Mutating a minibinder against a pRiA4b ORF-3 family protein

The target is a bacterial protein of the plasmid pRiA4b ORF-3 family, or possibly one domain of it.

Target sequence: MARLVYQLKVTLRGTRPPIWRRLEVASDLTLGGLHEVLQISMGWTDGHLHAFVADGVEYGTPDPEWGTQVRDESRVRLTRVLRAPKDRLVYEYDFGDGWEHVVVLEKVLPFDPARHQDPLVTGGRRACPPEDCGGVFGFYRMLDVLGDPQHPEHGDMREWVGDVFEPDVFDIEEANLLLRGG

The starting design is a helical minibinder of 93 residues: MRRRRYRERYSGEGGEMYNKLYDMLMDAYEKLKEVLETGNEFAIKAFKAAELLIYQVRRQLRGEVNDEELIIRLLEKFIEDMAKFLESEEEKR

Co-folded model of the target and the binder:
């Protein structure tokens, strides 16, 4: 029973140029495990609800109080929902802001114990949009405001997002540090 | 891919109602975020209901699912939790 690795490309829908990450994860990772990896590798803080959809089937965290018909993501491994290169699923985080990610299986690789003990980010571009910035539309409004020092809201927006936010920067080394410690 | 956001509107029977509901839920969602830091348990529950409603309505507008009973049940929970939240705020007066 040889373990395999899935190379996944995760693209945040509606961004131009794309905000994306490339991952190498064990193929037997559960969807619940993938949720944790996506939160870290994208840069989200897991403060909102999420769901996966593959072939019209919804996966997430069941909650009997709400009566939703969602399959339990902690019981579903990637191999069940991504079976061949080019297969895909959708991951949505924050149902209000509506951050949809297209997750594409690019390659199936041999498991390398020296490299794949933890999930790994191997590529990516651009910073994650800040939590609660209002989805893709809000994010681009934020960028327009930040890019115009004469905008009436420029100072307020800079204060809200903080001085360290750099829209074109993805710190891959920090992401991998977090994945190893998580 | 310049027009996809404007194409989420549904024009069939019930579509105008669901588009209006969606806009109202988005407004509630944004307003509830302003009070979540208070830690009020009913505001937190109402916020979760709003998120679930937004997701379900969006999927119905896209034709991915059709479960009006779930929407009604989530609306009932949302209204109940909002009422309890408002009662808890009045008791602080």
């Amino acid at each position: 029973m040889a373990r395999l690795v899935y190379q996944l490309k995760v693209t945040l829908r509606g961004t131009r140029p794309p905000i994306w990450r490339r991952l190498e994860v064990a193929s037997d990772l559960t969807l619940g495990g993938l949720h944790e990896v996506l939160q870290i590798s994208m840069g989200w803080t897991d403060g909102h609800l999420h769901a996966f959809v593959a072939d019209g089937v919804e996966y997430g965290t069941p909650d009997p109080e709400w009566g939703t018909q969602v399959r339990d993501e902690s019981r579903v491994r990637l191999t069940r929902v991504l079976r061949a290169p080019k297969d895909r699923l959708v991951y949505e985080y924050d149902f209000g802001d509506g951050w949809e990610h297209v997750v594409v299986l690019e390659k199936v690789l041999p498991f390398d114990p020296a490299r794949h003990q933890d999930p790994l980010v191997t590529g990516g571009r651009r910073a994650c949009p800040p939590e609660d910035c209002g989805g893709v539309f809000g994010f681009y409004r934020m960028l327009d405001v930040l890019g115009d020092p004469q905008h009436p809201e420029h100072g307020d927006m800079r204060e809200w997002v903080g001085d360290v936010f750099e829209p074109d920067v993805f710190d891959i080394e920090e992401a991998n540090l977090l994945l190893r410690g998580g | 891919m310049r027009r996809r956001r404007y194409r989420e509107r549904y024009s069939g029977e019930g579509g105008e109602m669901y588009n209006k509901l969606y806009d109202m839920l988005m407004d509630a969602y944004e307003k509830l975020k302003e009070v979540l830091e208070t830690g009020n348990e009913f505001a937190i529950k109402a916020f979760k209901a709003a998120e679930l409603l937004i997701y379900q309505v969006r999927r119905q507008l896209r034709g991915e699912v059709n479960d009006e009973e779930l929407i009604i049940r989530l609306l009932e929970k949302f209204i109940e939790d909002m009422a309890k939240f408002l009662e808890s705020e009045e008791e602080k007066r």

The site on the target spans strands carrying Ala51, Val53, Glu58, Glu92, Asp94 and Glu100, a helical stretch with Glu65 and Trp66, and loops that contribute His48, Leu49, Asp63, Thr68, Phe95, Gly96, Asp97 and Asp132. It is an acidic surface with hydrophobic side chains set into it. The binder presents its second helix to this surface, flanked by the first and third.

All structures and outcomes here are computed predictions of the interface, and none is measured. Each variant is made from and compared with the best design so far, which I call the parent.

1. Y55T on the binder sends predicted binding sharply down. In the parent, Tyr55 projects from the second helix and lies against the target's Ala51, Glu58, Glu92 and Phe95. With threonine there, the complex cannot be modelled with confidence, so we have no new contacts to read. Threonine is short and branches at its beta carbon, which suits a helix poorly, and it probably cannot fill the space the ring leaves. The starting design remains the parent.

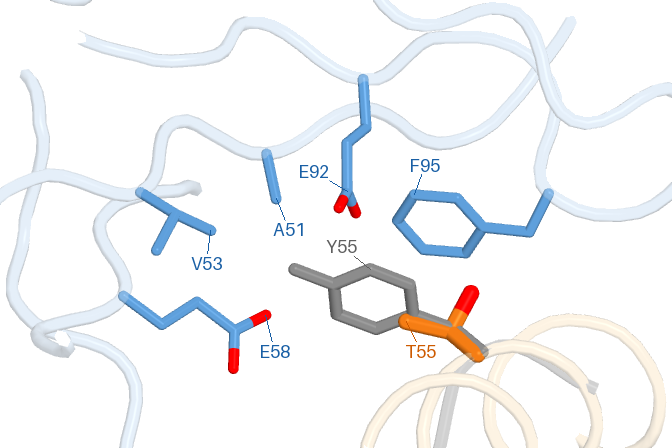
The binder's Y55T mutation, with the old side chain in gray, the new one in orange, and target residues Ala51, Val53, Glu58, Glu92 and Phe95 in blue. Dashes in these pictures mark polar contacts in a single prediction; the text follows the consensus of the predictions, so the two can differ.

2. The pair E30K and L52F weakens predicted affinity. Lys30, on the binder's first helix, relieves the like-charge approach of Glu30 to the target's Asp97 but finds no steady partner. Phe52, on the second helix, keeps the leucine's contacts with target Leu49 and Trp66 and adds Thr68 and Phe95. Meanwhile, the binder's Lys48 loses its salt bridge to target Asp63, and its Ile54 leaves target Gly96. The larger ring may disturb the fit nearby, though I cannot separate the two mutations. Neither is kept.

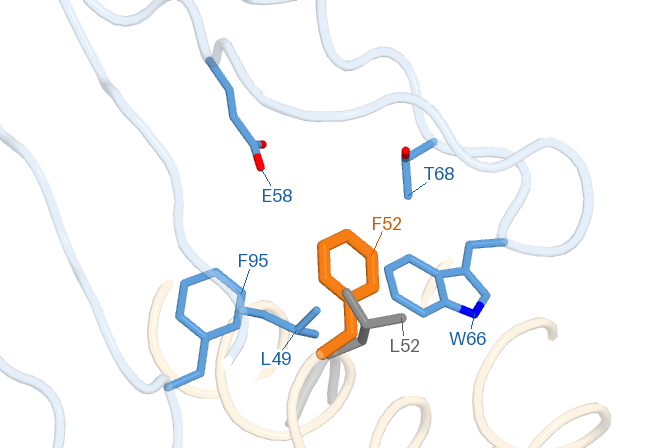
L52F on the binder, beside target residues Leu49, Glu58, Trp66, Thr68 and Phe95.

3. The effect of E51V with K77L on modelled binding is a large reduction. The binder's Glu51, on the second helix, rests on target His48, Leu49 and Phe95 and hydrogen-bonds to the backbone of the last two, despite sitting near the acidic Asp94. Valine touches only Leu49. On the third helix, Lys77 lies against target Glu65 and Trp66, whereas leucine retains just Trp66. The binder's Tyr29 also shifts its hydrogen bond from target Asp94 to Asp97. Both mutations put a hydrophobic group where the target offers polar ones, and either could be responsible. The parent stands.

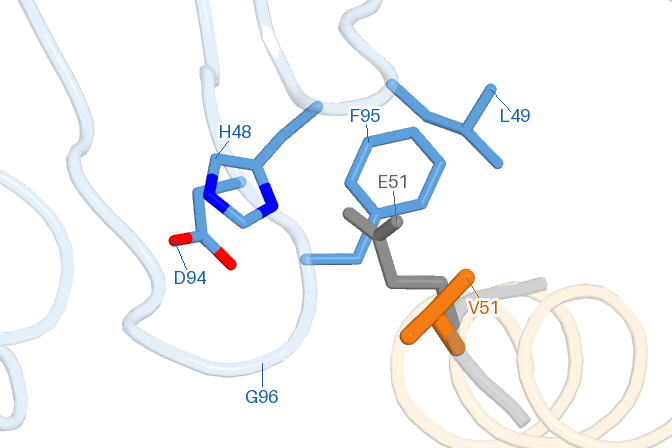
E51V on the binder, with the target's His48, Leu49, Asp94, Phe95 and Gly96.

4. Honestly, the F47Y mutant looks like a step backward in the prediction. Phe47, on the binder's second helix, packs against target His48, which the tyrosine only grazes. The binder's Tyr29 switches from packing on that histidine to hydrogen-bonding with it, and its Leu70 loses touch with target Thr68. The only chemical addition is a hydroxyl, so I suspect this spot accommodates a plain nonpolar ring more easily. Phe47 stays.

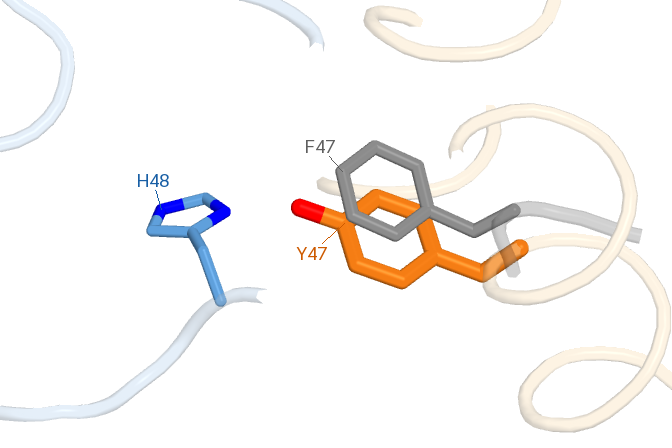
The binder's F47Y mutation next to target His48.

5. The binder is changed by K33N, and what follows for predicted binding is no net effect. Lys33, on the first helix, packs against the target's Asp132 and forms a salt bridge with it. Asparagine makes a hydrogen bond to the same residue. A neutral donor apparently serves about as well as a charge here, but with nothing gained, the parent keeps its lysine.

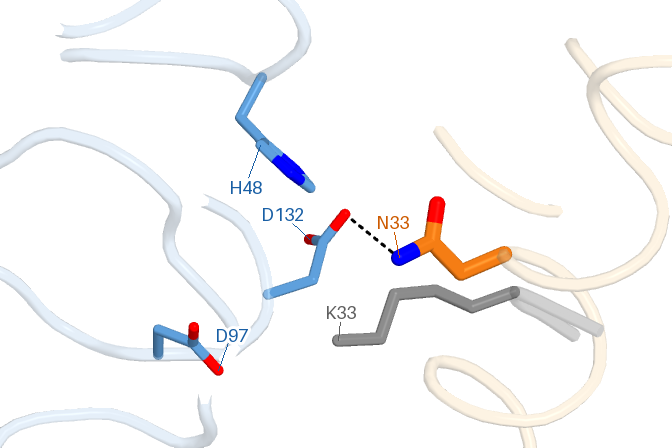
K33N on the binder, with His48, Asp97 and Asp132 of the target.

6. Computed affinity following K48R and K77V turns out lower. The binder's Lys48, on the second helix, lays its aliphatic stem on target Leu49 and Trp66 and pairs its amine with Asp63. Arginine gives all this up for a hydrogen bond to the backbone of target Gly47, so conserving charge does not conserve the interaction. Val77 on the binder still touches target Trp66 but no longer reaches Glu65. Both losses surround the same tryptophan, and I cannot apportion the cost. Both lysines stay.

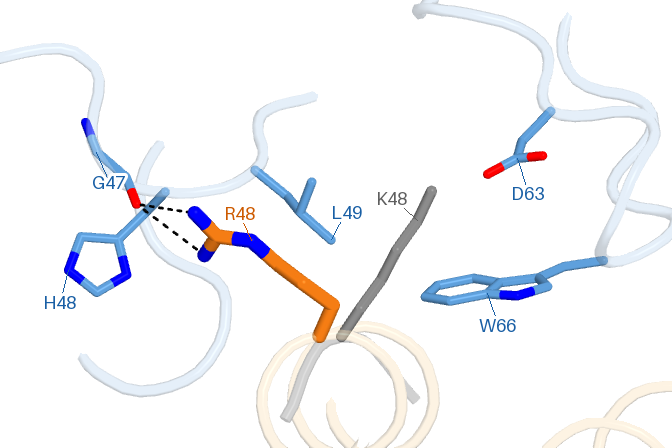
The binder's K48R mutation among target residues Gly47, His48, Leu49, Asp63 and Trp66.

7. V35A on the binder leaves predicted binding flat. Neither valine nor alanine at this first-helix position makes steady contact with the target. The binder's Tyr29 stops packing against target His48, with no evident penalty, so that contact is probably dispensable. The mutation is not carried forward.

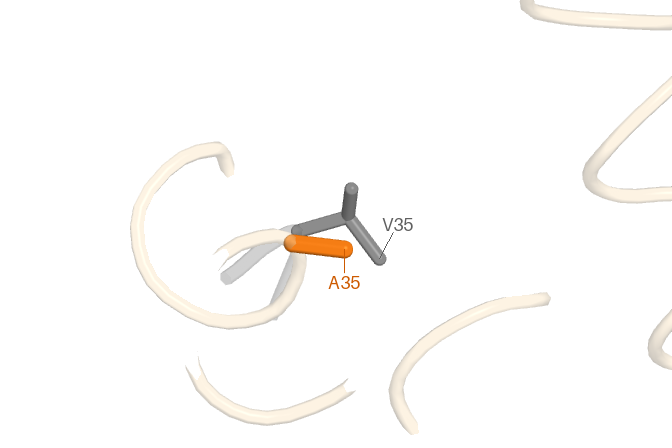
V35A on the binder, with no target residue near enough to be drawn.

8. Combining E30D and Y55L leaves modelled affinity about where it is. The binder's shorter Asp30 stays clear of target Asp97. Leu55 retains only Phe95 of the tyrosine's partners on the target, and the salt bridge to target Glu92 passes from binder Arg58 to Arg59. Near the binder's amino terminus, Arg5 picks up target Asp97 and Tyr6 meets target Phe137. These gains may offset the lost packing, but a ring at 55 is evidently not obligatory. Leucine is longer than threonine and better suited to a helix, which may explain the contrast with variant 1. The parent is unchanged.

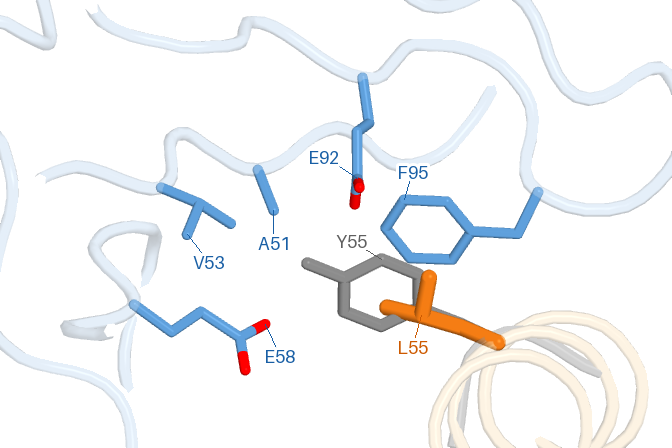
Y55L on the binder, facing target Ala51, Val53, Glu58, Glu92 and Phe95.

9. The effect of E51S with Y55F on predicted binding is an improvement. The binder's Ser51 touches only target Phe95, giving up the glutamate's backbone hydrogen bonds but also removing a negative charge from beside target Asp94. Phe55 holds all the tyrosine's contacts, with target Ala51, Glu58, Glu92 and Phe95. One turn along, the binder's Arg59 now packs on target Val53 and hydrogen-bonds to the backbone of Gly56. Less repulsion could help, as could shedding a hydroxyl that is costly to bury, and this variant cannot distinguish them. Both mutations go into the new parent.

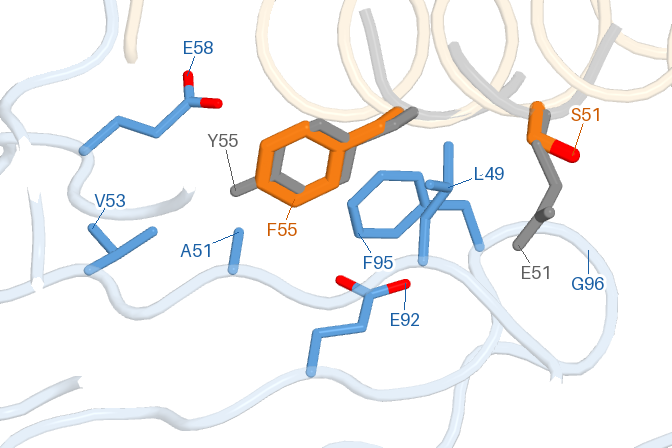
Y55F and E51S on the binder, with target residues Leu49, Ala51, Val53, Glu58, Glu92, Phe95 and Gly96.

10. The E30R and K77W double mutant looks like a big step backward in the model. The binder's Arg30, like lysine before it, finds no steady partner. In the current parent, Lys77 forms a salt bridge with target Glu65 and packs against Trp66. Tryptophan touches both but cannot pair with the charge. Losing the salt bridge is a plausible cause, although the contacts hardly explain so large a drop and Arg30 may contribute. Neither mutation is retained.

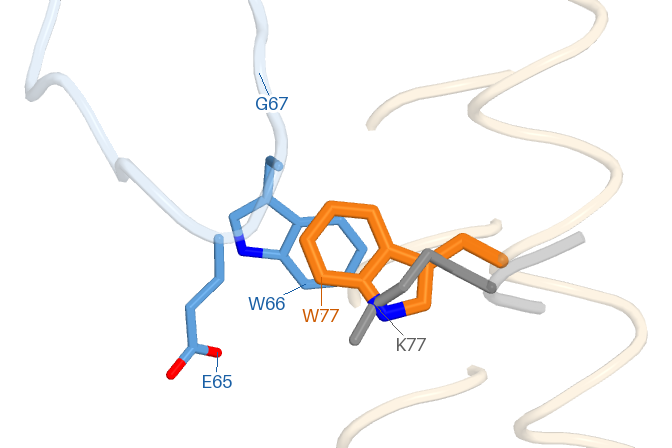
The binder's K77W mutation beside Glu65, Trp66 and Gly67 of the target.

11. With A49F, what follows for predicted binding is impairment. Ala49, on the binder's second helix, sits against target Trp66. Phenylalanine loses that contact and merely brushes Glu65. The binder's Lys48 and Lys77 also lose their salt bridges to target Asp63 and Glu65, and Lys77 comes off Trp66. A new hydrogen bond from binder Gln56 to target Glu58 does not compensate. I infer that there is room for a methyl here, while a ring pushes the neighbors out of place. Ala49 stays.

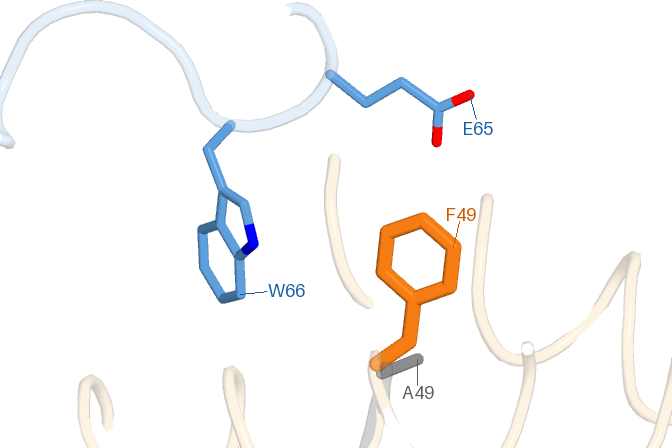
A49F on the binder, near the target's Glu65 and Trp66.

12. Predicted affinity following D81Y turns out higher. Asp81, one turn beyond Lys77 on the binder's third helix, hardly reaches target Trp66. Tyrosine packs against that tryptophan and hydrogen-bonds to Glu65, while removing a carboxylate from an acidic neighborhood. The binder's Leu74 now joins the packing on Trp66, and its Lys48 regains target Leu49. Unlike position 49, this position seems to have space for a ring, with a partner for the hydroxyl as well. The variant becomes the parent.

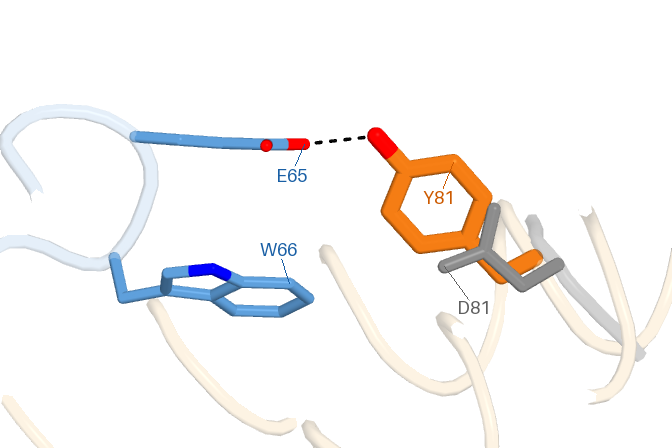
D81Y on the binder, with target residues Glu65 and Trp66.

13. F55V and L74I on the binder take computed binding steeply down. Val55 keeps target Phe95 but loses Ala51, Glu58 and Glu92, whereas Ile74, on the third helix, still touches target Trp66. Elsewhere, the binder's Lys33 loses its salt bridge to target Asp97, and its Leu52 leaves target Leu49. The resemblance to Y55T points toward the valine, although L74I is untested alone. Leucine at 55 also touches only Phe95 and is tolerated, so I suspect the short, beta-branched shape matters more than the list of partners. The parent stands.

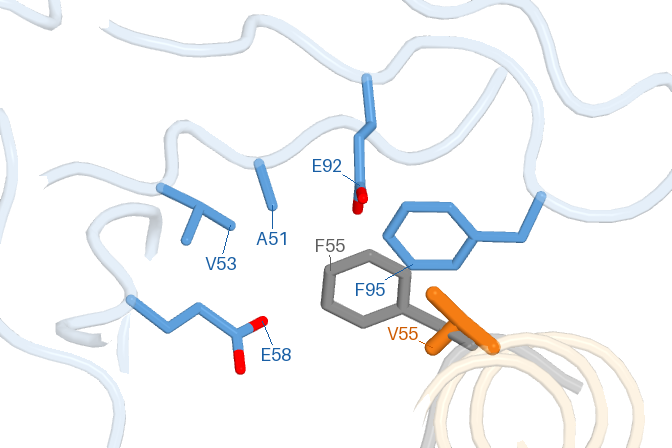
The binder's F55V mutation opposite target Ala51, Val53, Glu58, Glu92 and Phe95.

14. Together, K48Q and R58K leave predicted affinity essentially as it is. The binder's Gln48 stays on target Trp66 but loses Leu49 and the salt bridge to Asp63. Lys58, on the second helix, preserves the arginine's salt bridge to target Glu92 without its hydrogen bond to the Phe95 backbone. Neither lost polar interaction seems essential, which cautions against blaming variant 6 on the Asp63 bridge alone. The parent keeps Lys48 and Arg58.

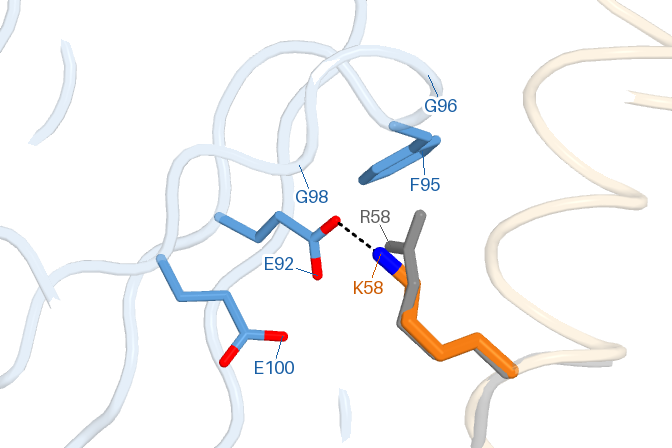
R58K on the binder, with the target's Glu92, Phe95, Gly96, Gly98 and Glu100.

15. The effect of S51E on modelled binding is neutral. Restoring the binder's original glutamate recovers packing on target Leu49 and the hydrogen bond to the Phe95 backbone, along with the unfavorable proximity to Asp94. These may roughly cancel. The result suggests that Y55F supplies most of the gain in variant 9, with the caveat that the binder now also carries Tyr81. Ser51 is retained.

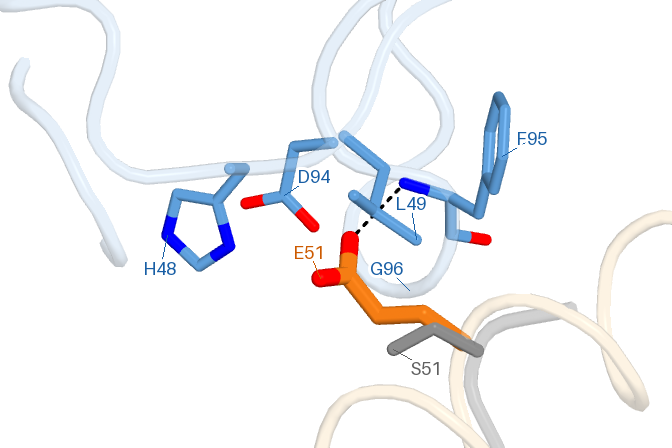
S51E on the binder, beside target His48, Leu49, Asp94, Phe95 and Gly96.

16. The Q56Y mutant looks like a wash in the prediction. Gln56, on the binder's second helix, has no steady contact in the parent. Tyrosine hydrogen-bonds to target Glu58 and packs against both Glu58 and Thr68, while the binder's Leu52 loses its own contact with Thr68. The new interactions may partly just replace an existing one, and the mutation is not kept.

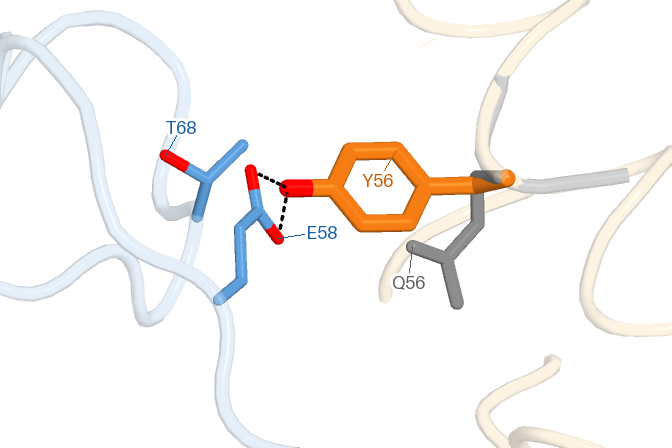
The binder's Q56Y mutation next to target Glu58 and Thr68.

The best design overall is variant 12, which carries E51S, Y55F and D81Y. It is predicted to bind better than the starting design, and its interface is modelled with confidence.

Final sequence: MRRRRYRERYSGEGGEMYNKLYDMLMDAYEKLKEVLETGNEFAIKAFKAASLLIFQVRRQLRGEVNDEELIIRLLEKFIEYMAKFLESEEEKR

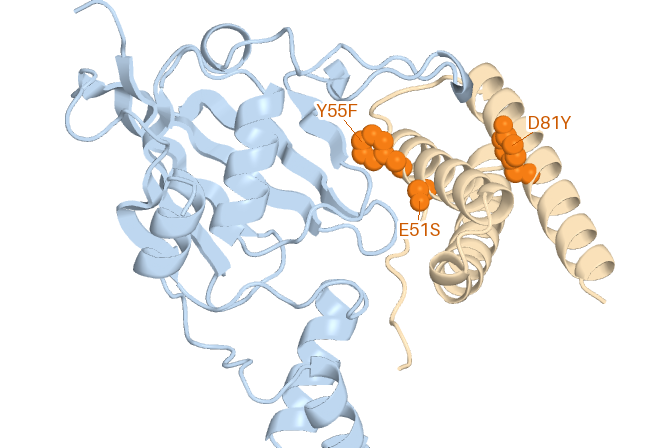
The whole final complex, with the target in pale blue, the binder in pale orange, and the side chains that differ from the start as orange spheres.

The predictions favor a binder that covers two hydrophobic patches on this target. At the patch around target Phe95 and Ala51, binder position 55 needs a sizeable hydrophobic side chain. Phenylalanine appears best, and tyrosine and leucine are workable. Around target Trp66, the favored arrangement is a small Ala49, leucines at 52 and 74, the stem of Lys77, and a tyrosine at 81 that also hydrogen-bonds to Glu65. Binder position 47 does better with phenylalanine than tyrosine against target His48.

Around these patches, the modelled binder meets the target's acids with basic side chains: Lys33 with Asp97 and Asp132, Lys48 with Asp63, Arg58 with Glu92, Arg59 with Glu58, Arg62 with Glu100, and Lys45 and Lys77 with Glu65. There is some latitude, since binder position 33 accepts asparagine, 48 and 58 accept glutamine and lysine together, and 51 takes serine or glutamate.

The predictions argue against short, beta-branched residues at binder position 55 and against a bulky ring at 49. Every variant that puts a hydrophobic residue at 77 or a positive charge at 30 also fares worse, though each carries a second mutation. Extra contacts alone are no assurance of better predicted binding, particularly when they come at the expense of those the neighboring residues already make.